Design review of a minibinder against D-alanine-D-alanine ligase

The starting design was a 63-residue minibinder, two helices joined by a loop, set against a D-alanine-D-alanine ligase (possibly a single domain) from the Bacteroidota/Chlorobiota group. All structures and effects here were computed, and none was confirmed by experiment.

Target: MIRRLEQRDRSDLIEVINSIEIFKPEEKITAIELIDAALENKEKDEYSYSIFIYEYDNKAVGYHCVGKRYMTEGTFDLYWIVIDTKHQSKGIGKKLLRHAEEFVLERKGFLILAETSSQPGYEGTRKFYLKNNYEVLAEIKNFYKVNDNLIIFGKYLTK

Starting design: MYTREELEEMYKIARILRNAALEKLAKYFGSGASEYYNEQEVQAYRALAQKYRQKMIDAEAQM

Predicted complex (target, then binder):
Amino acid sequence: MIRRLEQRDRSDLIEVINSIEIFKPEEKITAIELIDAALENKEKDEYSYSIFIYEYDNKAVGYHCVGKRYMTEGTFDLYWIVIDTKHQSKGIGKKLLRHAEEFVLERKGFLILAETSSQPGYEGTRKFYLKNNYEVLAEIKNFYKVNDNLIIFGKYLTK
Amino acid sequence: MYTREELEEMYKIARILRNAALEKLAKYFGSGASEYYNEQEVQAYRALAQKYRQKMIDAEAQM
Repeated sequence: MIRRLEQRDRSDLIEVINSIEIFKPEEKITAIELIDAALENKEKDEYSYSIFIYEYDNKAVGYHCVGKRYMTEGTFDLYWIVIDTKHQSKGIGKKLLRHAEEFVLERKGFLILAETSSQPGYEGTRKFYLKNNYEVLAEIKNFYKVNDNLIIFGKYLTK
Repeated sequence: MYTREELEEMYKIARILRNAALEKLAKYFGSGASEYYNEQEVQAYRALAQKYRQKMIDAEAQM
């Protein structure tokens, strides 16, 4: 079941974040700050990002973080999809992605973007978006550093 | 002193700016930029987010 983040989910999501071994300490801090800001946000504030959790066996085991890109008519950023390592490869990522797209449509959005790296460690992420009908809308060579490109995946949404 | 309307506007502006600072960090970490790491820039954006969160708290406390 996918539902909006509530205060009671916070401890479960900290466990999810901590299960991701490739997350650096500063990355974990940022993830927690985003969760806390989402808990403070009012639901109908169009300039606030939202977090929705995937609940399994009465625990939050994954989430997505999506927000409207400031100063656009209908472009949203999908910042993160995070799933507890023990629950990966069970279709949860696709369900969270579909939910984020539906949420964007409900908020009158028509474009959802996901930014990632060209580094080999992000190949799984790139394949995930391609399998879900996202397009590479832009690739900027050496954006982060030499041999590390910015890749912007996007999907134009229709009802 | 500020009116309630002014305090609500101050709160909204601070929330937008806090979220913008956090979004910069989220995009930085979420896209592989962690191999290129600038501690001073990360700490600056974190400090900005904290500063604007405090402004939200201060404005709300006056309502």

The binder's first helix ran from target Asp45 past Tyr49 and Leu34 to the strand bearing Tyr79 and Trp80. Its loop reached target Ser117, Tyr144 and Lys145, while Arg46 and Arg53 on its second helix formed salt bridges with target Glu33 and Glu40. Each mutant was compared with the parent sequence, the best design so far, and its substitutions were kept only if it improved on that parent.

1. R15M with R18E, both in the first helix, left predicted binding about the same. The arginines had formed salt bridges with target Asp45 and Glu40. Met15 instead lay against target Lys44 and Tyr47, and Glu18 hydrogen-bonded to target Asn41, which may have offset the lost charge pairs.

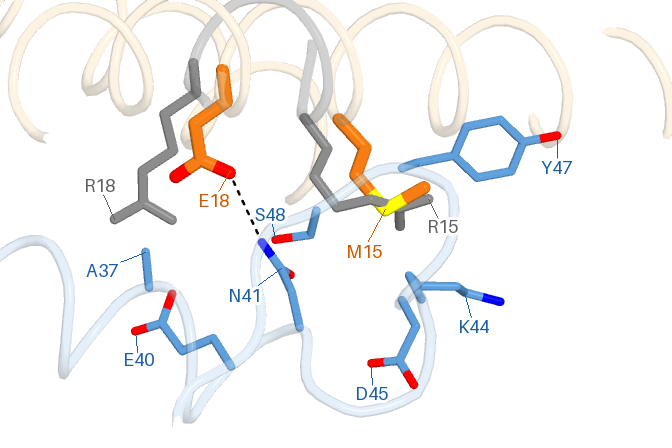
R15M and R18E near target Glu40, Asn41, Asp45 and Tyr47, with old side chains gray, new ones orange and target residues blue. In every panel, a dashed line is a polar contact in that particular model; the discussion ignores those that don't recur across predictions.

2. R15Y with M56N also made little predicted difference to binding. Binder Tyr15 traded the bridge to target Asp45 for packing against Asn41, Glu43 and Ser48 and a hydrogen bond to the Glu43 backbone. Position 56, in the second helix, had only grazed the target. The Arg15 bridge again appeared replaceable.

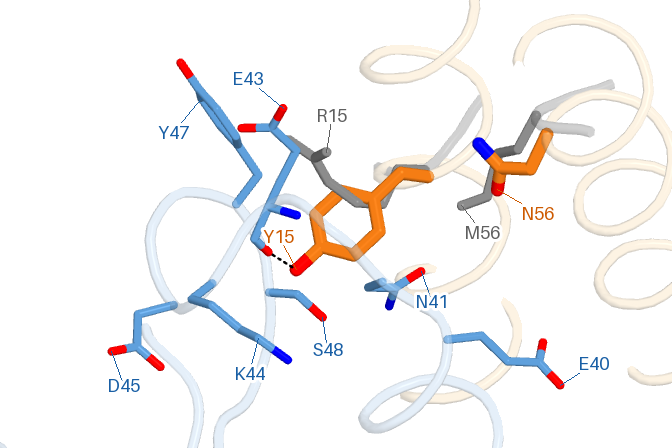
R15Y and M56N near target Glu40, Asn41, Glu43 and Asp45.

3. L22I with A26E was predicted to weaken binding, and no reliable bound arrangement emerged. Binder Leu22 had rested on target Glu33 and Leu34, and Ala26 on Leu34, Tyr79 and Trp80. A charge in that largely hydrophobic patch was plausibly costly, though the isoleucine could have contributed.

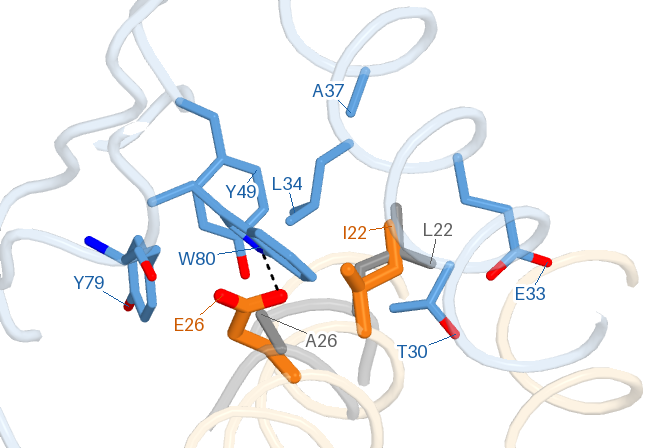
L22I and A26E near target Leu34, Tyr79 and Trp80.

4. Weaker binding was also predicted for L22V with A26I. Both new side chains touched target Leu34 and Tyr49, but the backbone hydrogen bond from binder position 26 to target Trp80 disappeared. Greasiness alone seemed insufficient, perhaps because isoleucine held the helix too far away.

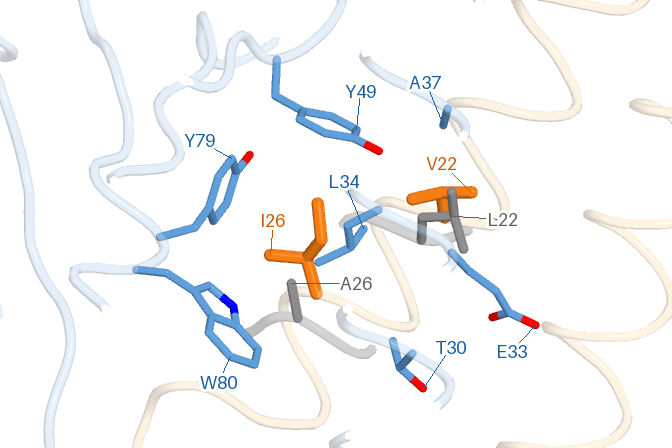
L22V and A26I near target Leu34, Tyr49, Tyr79 and Trp80.

5. K27N with F29T, near the end of the first helix, was predicted to weaken binding. Binder Lys27 had bridged to target Asp77 and Glu115, and Phe29 had covered target Glu26, Glu27 and Thr30. The mutant could not be placed with confidence, so lost charge pairing was only one possible cause.

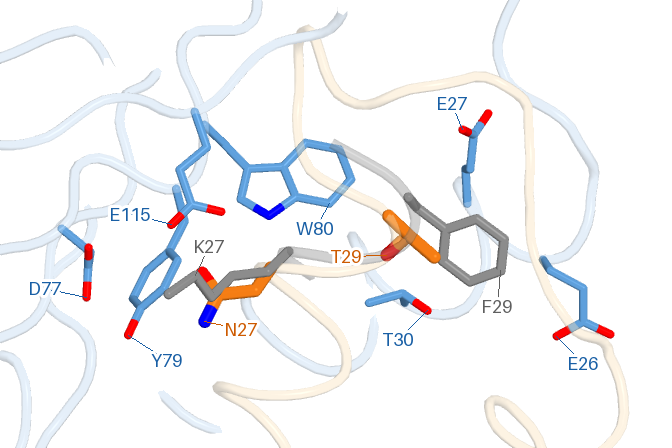
K27N and F29T near target Glu27, Thr30, Asp77 and Glu115.

6. The mutant carrying R18N and K27Q was predicted to bind more weakly, again with its placement uncertain. Neutral amides could not reproduce the salt bridges from binder Arg18 to target Glu40 or from Lys27 to target Asp77 and Glu115. Both mutants lacking Lys27 had fared poorly, although neither isolated it.

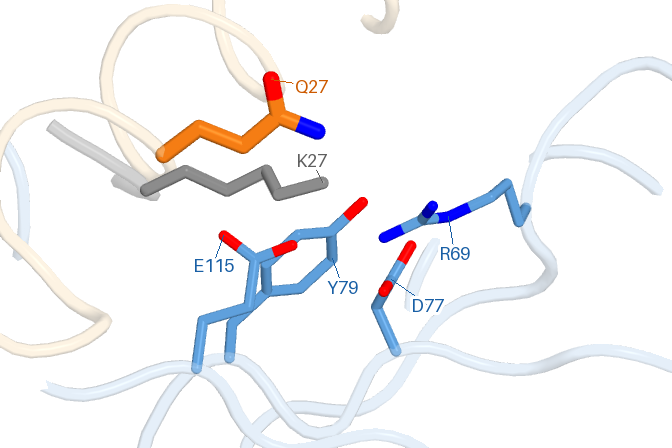
K27Q near target Arg69, Asp77, Tyr79 and Glu115.

7. R18Y with E35D was predicted to weaken binding. Binder Tyr18 kept contact with target Ala37 but lost the Glu40 bridge. In the loop, the shorter Asp35 paired with target Lys24 in place of Lys145 and sat near target Asp148, where like charges probably repelled.

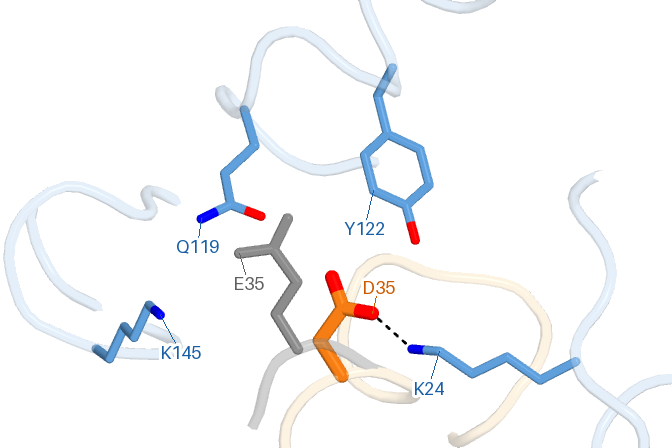
E35D near target Lys24, Gln119 and Lys145.

8. For the loop substitutions S31W and S34E, the prediction was weaker binding, with no dependable bound structure. Binder Ser31 had hydrogen-bonded to target Tyr144 and the Ser117 backbone, while Ser34 only brushed target Lys24. The loop may have lacked room for the larger side chains.

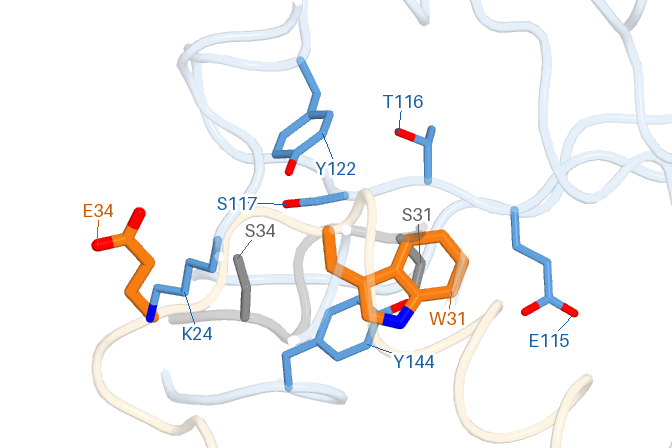
S31W and S34E near target Lys24, Ser117 and Tyr144.

9. N19T with R53Y left predicted binding essentially unchanged. In the binder's first helix, Thr19 touched target Tyr49 as asparagine had. In the second, Tyr53 lay against target Glu40 in place of a salt bridge, suggesting that this charge pair was dispensable.

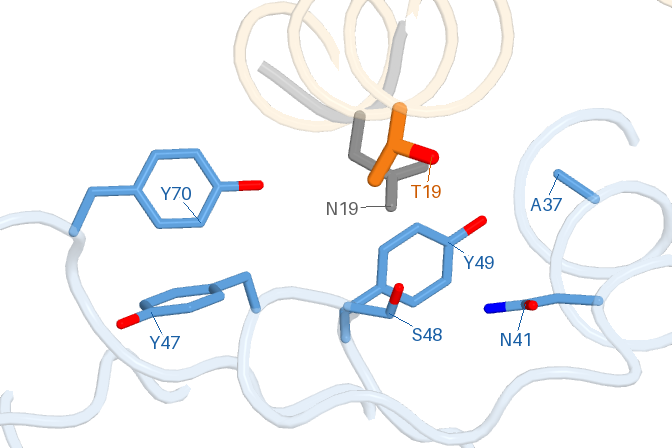
N19T near target Asn41, Ser48 and Tyr49.

10. N19F with F29G was predicted to strengthen binding greatly, and this mutant became the parent sequence. Binder Asn19 had touched only target Tyr49, whereas Phe19 also reached Ala37, Asn41 and Ser48. Gly29 exchanged ring packing for a backbone hydrogen bond to target Thr30, and binder Ile16 and Ala20 now met target Tyr70. Adding bulk at one site while removing it at the other may have seated the helix better, but the two effects were not separated.

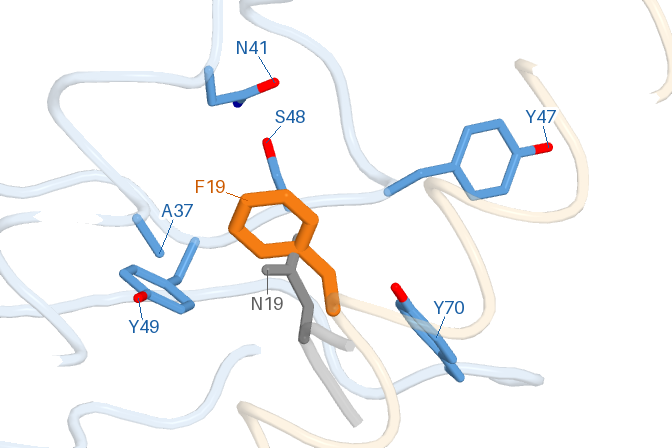
N19F near target Ala37, Asn41, Ser48 and Tyr49.

11. I16L with R18L was predicted to weaken binding sharply. Binder Leu16 still touched target Tyr47 but lost isoleucine's packing and backbone hydrogen bond with Tyr70, and binder Ala20 lost that ring too. Leu18 gave up the bridge to target Glu40 and found no stable partner. Since R18E had been tolerated earlier, losing Tyr70 may have mattered more.

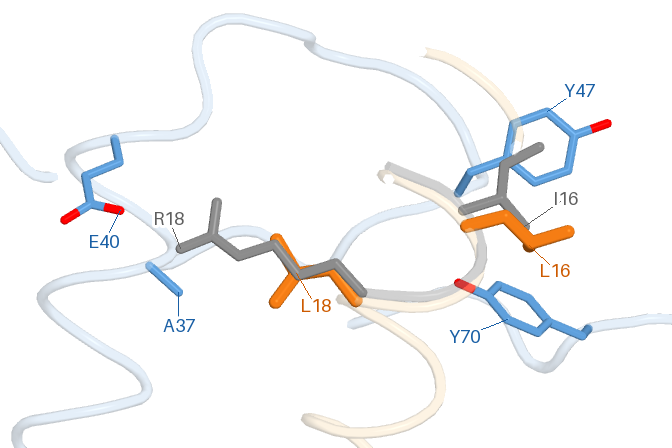
I16L and R18L near target Glu40, Tyr47 and Tyr70.

12. E23K with I57K was predicted to strengthen binding, and both were carried into the parent sequence. Binder Glu23 had packed against and hydrogen-bonded to target Tyr79. Lys23 lay along Ser48, Tyr70 and Tyr79 and hydrogen-bonded to the target backbone at Ser48 and Lys68, a natural role for an amine on a long chain. Position 57 made no lasting contact before or after, so Lys23 was the likelier contributor, though it was not tested alone.

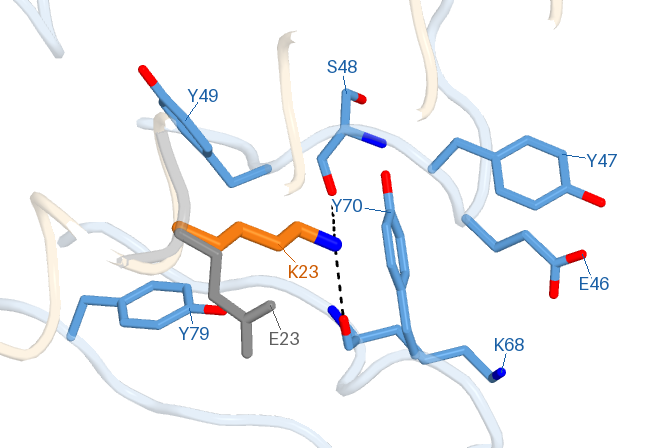
E23K near target Ser48, Lys68, Tyr70 and Tyr79.

13. A large loss of binding was predicted for L22M with K23Y. Binder Met22 added target Glu33 and Ala37 to leucine's contacts, but Tyr23 kept only target Tyr79 and lost lysine's hydrogen bonds to the backbone. Binder Ile16 also came away from target Tyr70. The extra packing apparently could not replace those anchors.

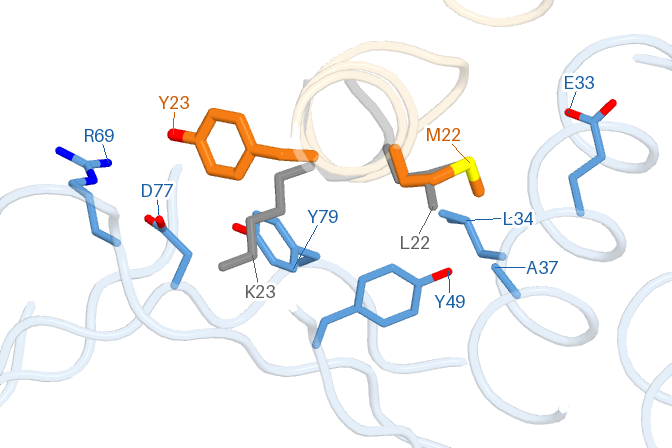
L22M and K23Y near target Leu34, Ala37, Tyr49 and Tyr79.

14. F19T with A26N was predicted to weaken binding greatly. Binder Thr19 kept only target Ser48, losing Asn41 and Tyr49, while Asn26 still touched target Leu34 and Tyr79 and hydrogen-bonded to Trp80. Threonine had been an adequate stand-in for Asn19 but seemed too small to replace phenylalanine, although the polar Asn26 may have shared the cost.

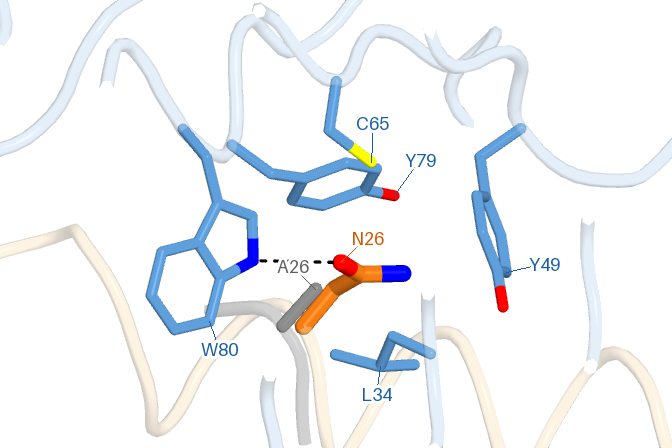
A26N near target Leu34, Tyr79 and Trp80.

15. With A20G and G29F, predicted binding weakened. Binder Gly20 scarcely reached target Tyr70, on which alanine had rested, and glycine can also destabilize a helix. The restored Phe29 covered target Glu26, Glu27, Thr30 and Trp80, but the binder's loop lost contacts from Ser34 to target Tyr144 and Asp148 and from Glu35 to Lys145. The ring may have gained its contacts at the loop's expense.

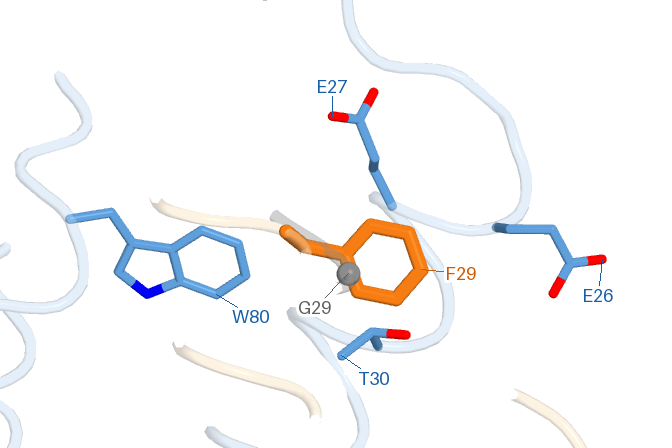
G29F near target Glu26, Glu27, Thr30 and Trp80.

16. A26M with G32H was predicted to weaken binding, and the binder shifted on the target. Met26 reached target Glu27, Thr30 and Ala31 but lost Tyr79 and the backbone hydrogen bond to Trp80. In the loop, His32 met target Lys24 and Glu27, dropping glycine's backbone hydrogen bond to Thr116. Added bulk at either site could have displaced the binder.

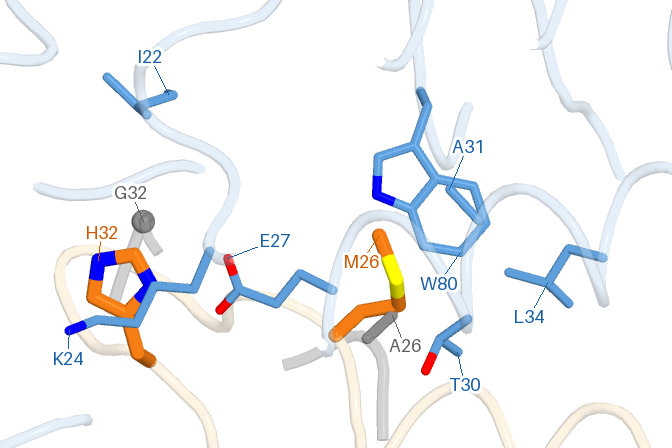
A26M and G32H near target Lys24, Glu27, Leu34 and Trp80, with the old binder laid onto the new pose.

The best design came from mutant 12 and carried N19F, E23K, F29G and I57K. It was predicted to bind far more strongly than the start, with a confidently modelled interface.

Final design: MYTREELEEMYKIARILRFAALKKLAKYGGSGASEYYNEQEVQAYRALAQKYRQKMKDAEAQM

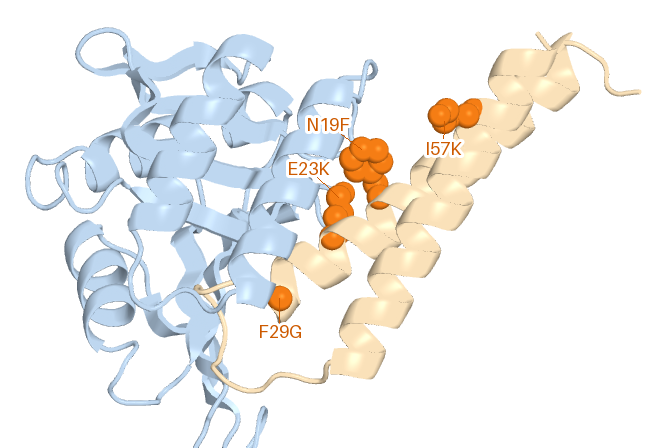
The final complex, with the target pale blue, the binder pale orange and side chains that differ from the start as orange spheres.

All substitutions came in pairs, so preferences at single positions remained inferences. The predictions favored a first helix seated closely on the target's tyrosines: Phe19 against target Asn41, Ser48 and Tyr49, Ile16 and Ala20 against Tyr70, and Leu22 against Leu34 and Tyr49. Binder position 23 suited a long hydrogen-bond donor, lysine, that could reach the target backbone at Ser48 and Lys68. Around this core, they favored keeping binder Lys27 near target Glu115, Arg18 near Glu40 and Glu35 near Lys145, while positions 15 and 53 tolerated neutral replacements in the starting design.

Small residues were favored at binder positions 26 and 29 and along loop positions 31 to 34. The changes to avoid, by these predictions, were enlarging Ala26, crowding the loop, shrinking Phe19, removing the charge of Lys27, and any substitution that drew the helix away from target Tyr70.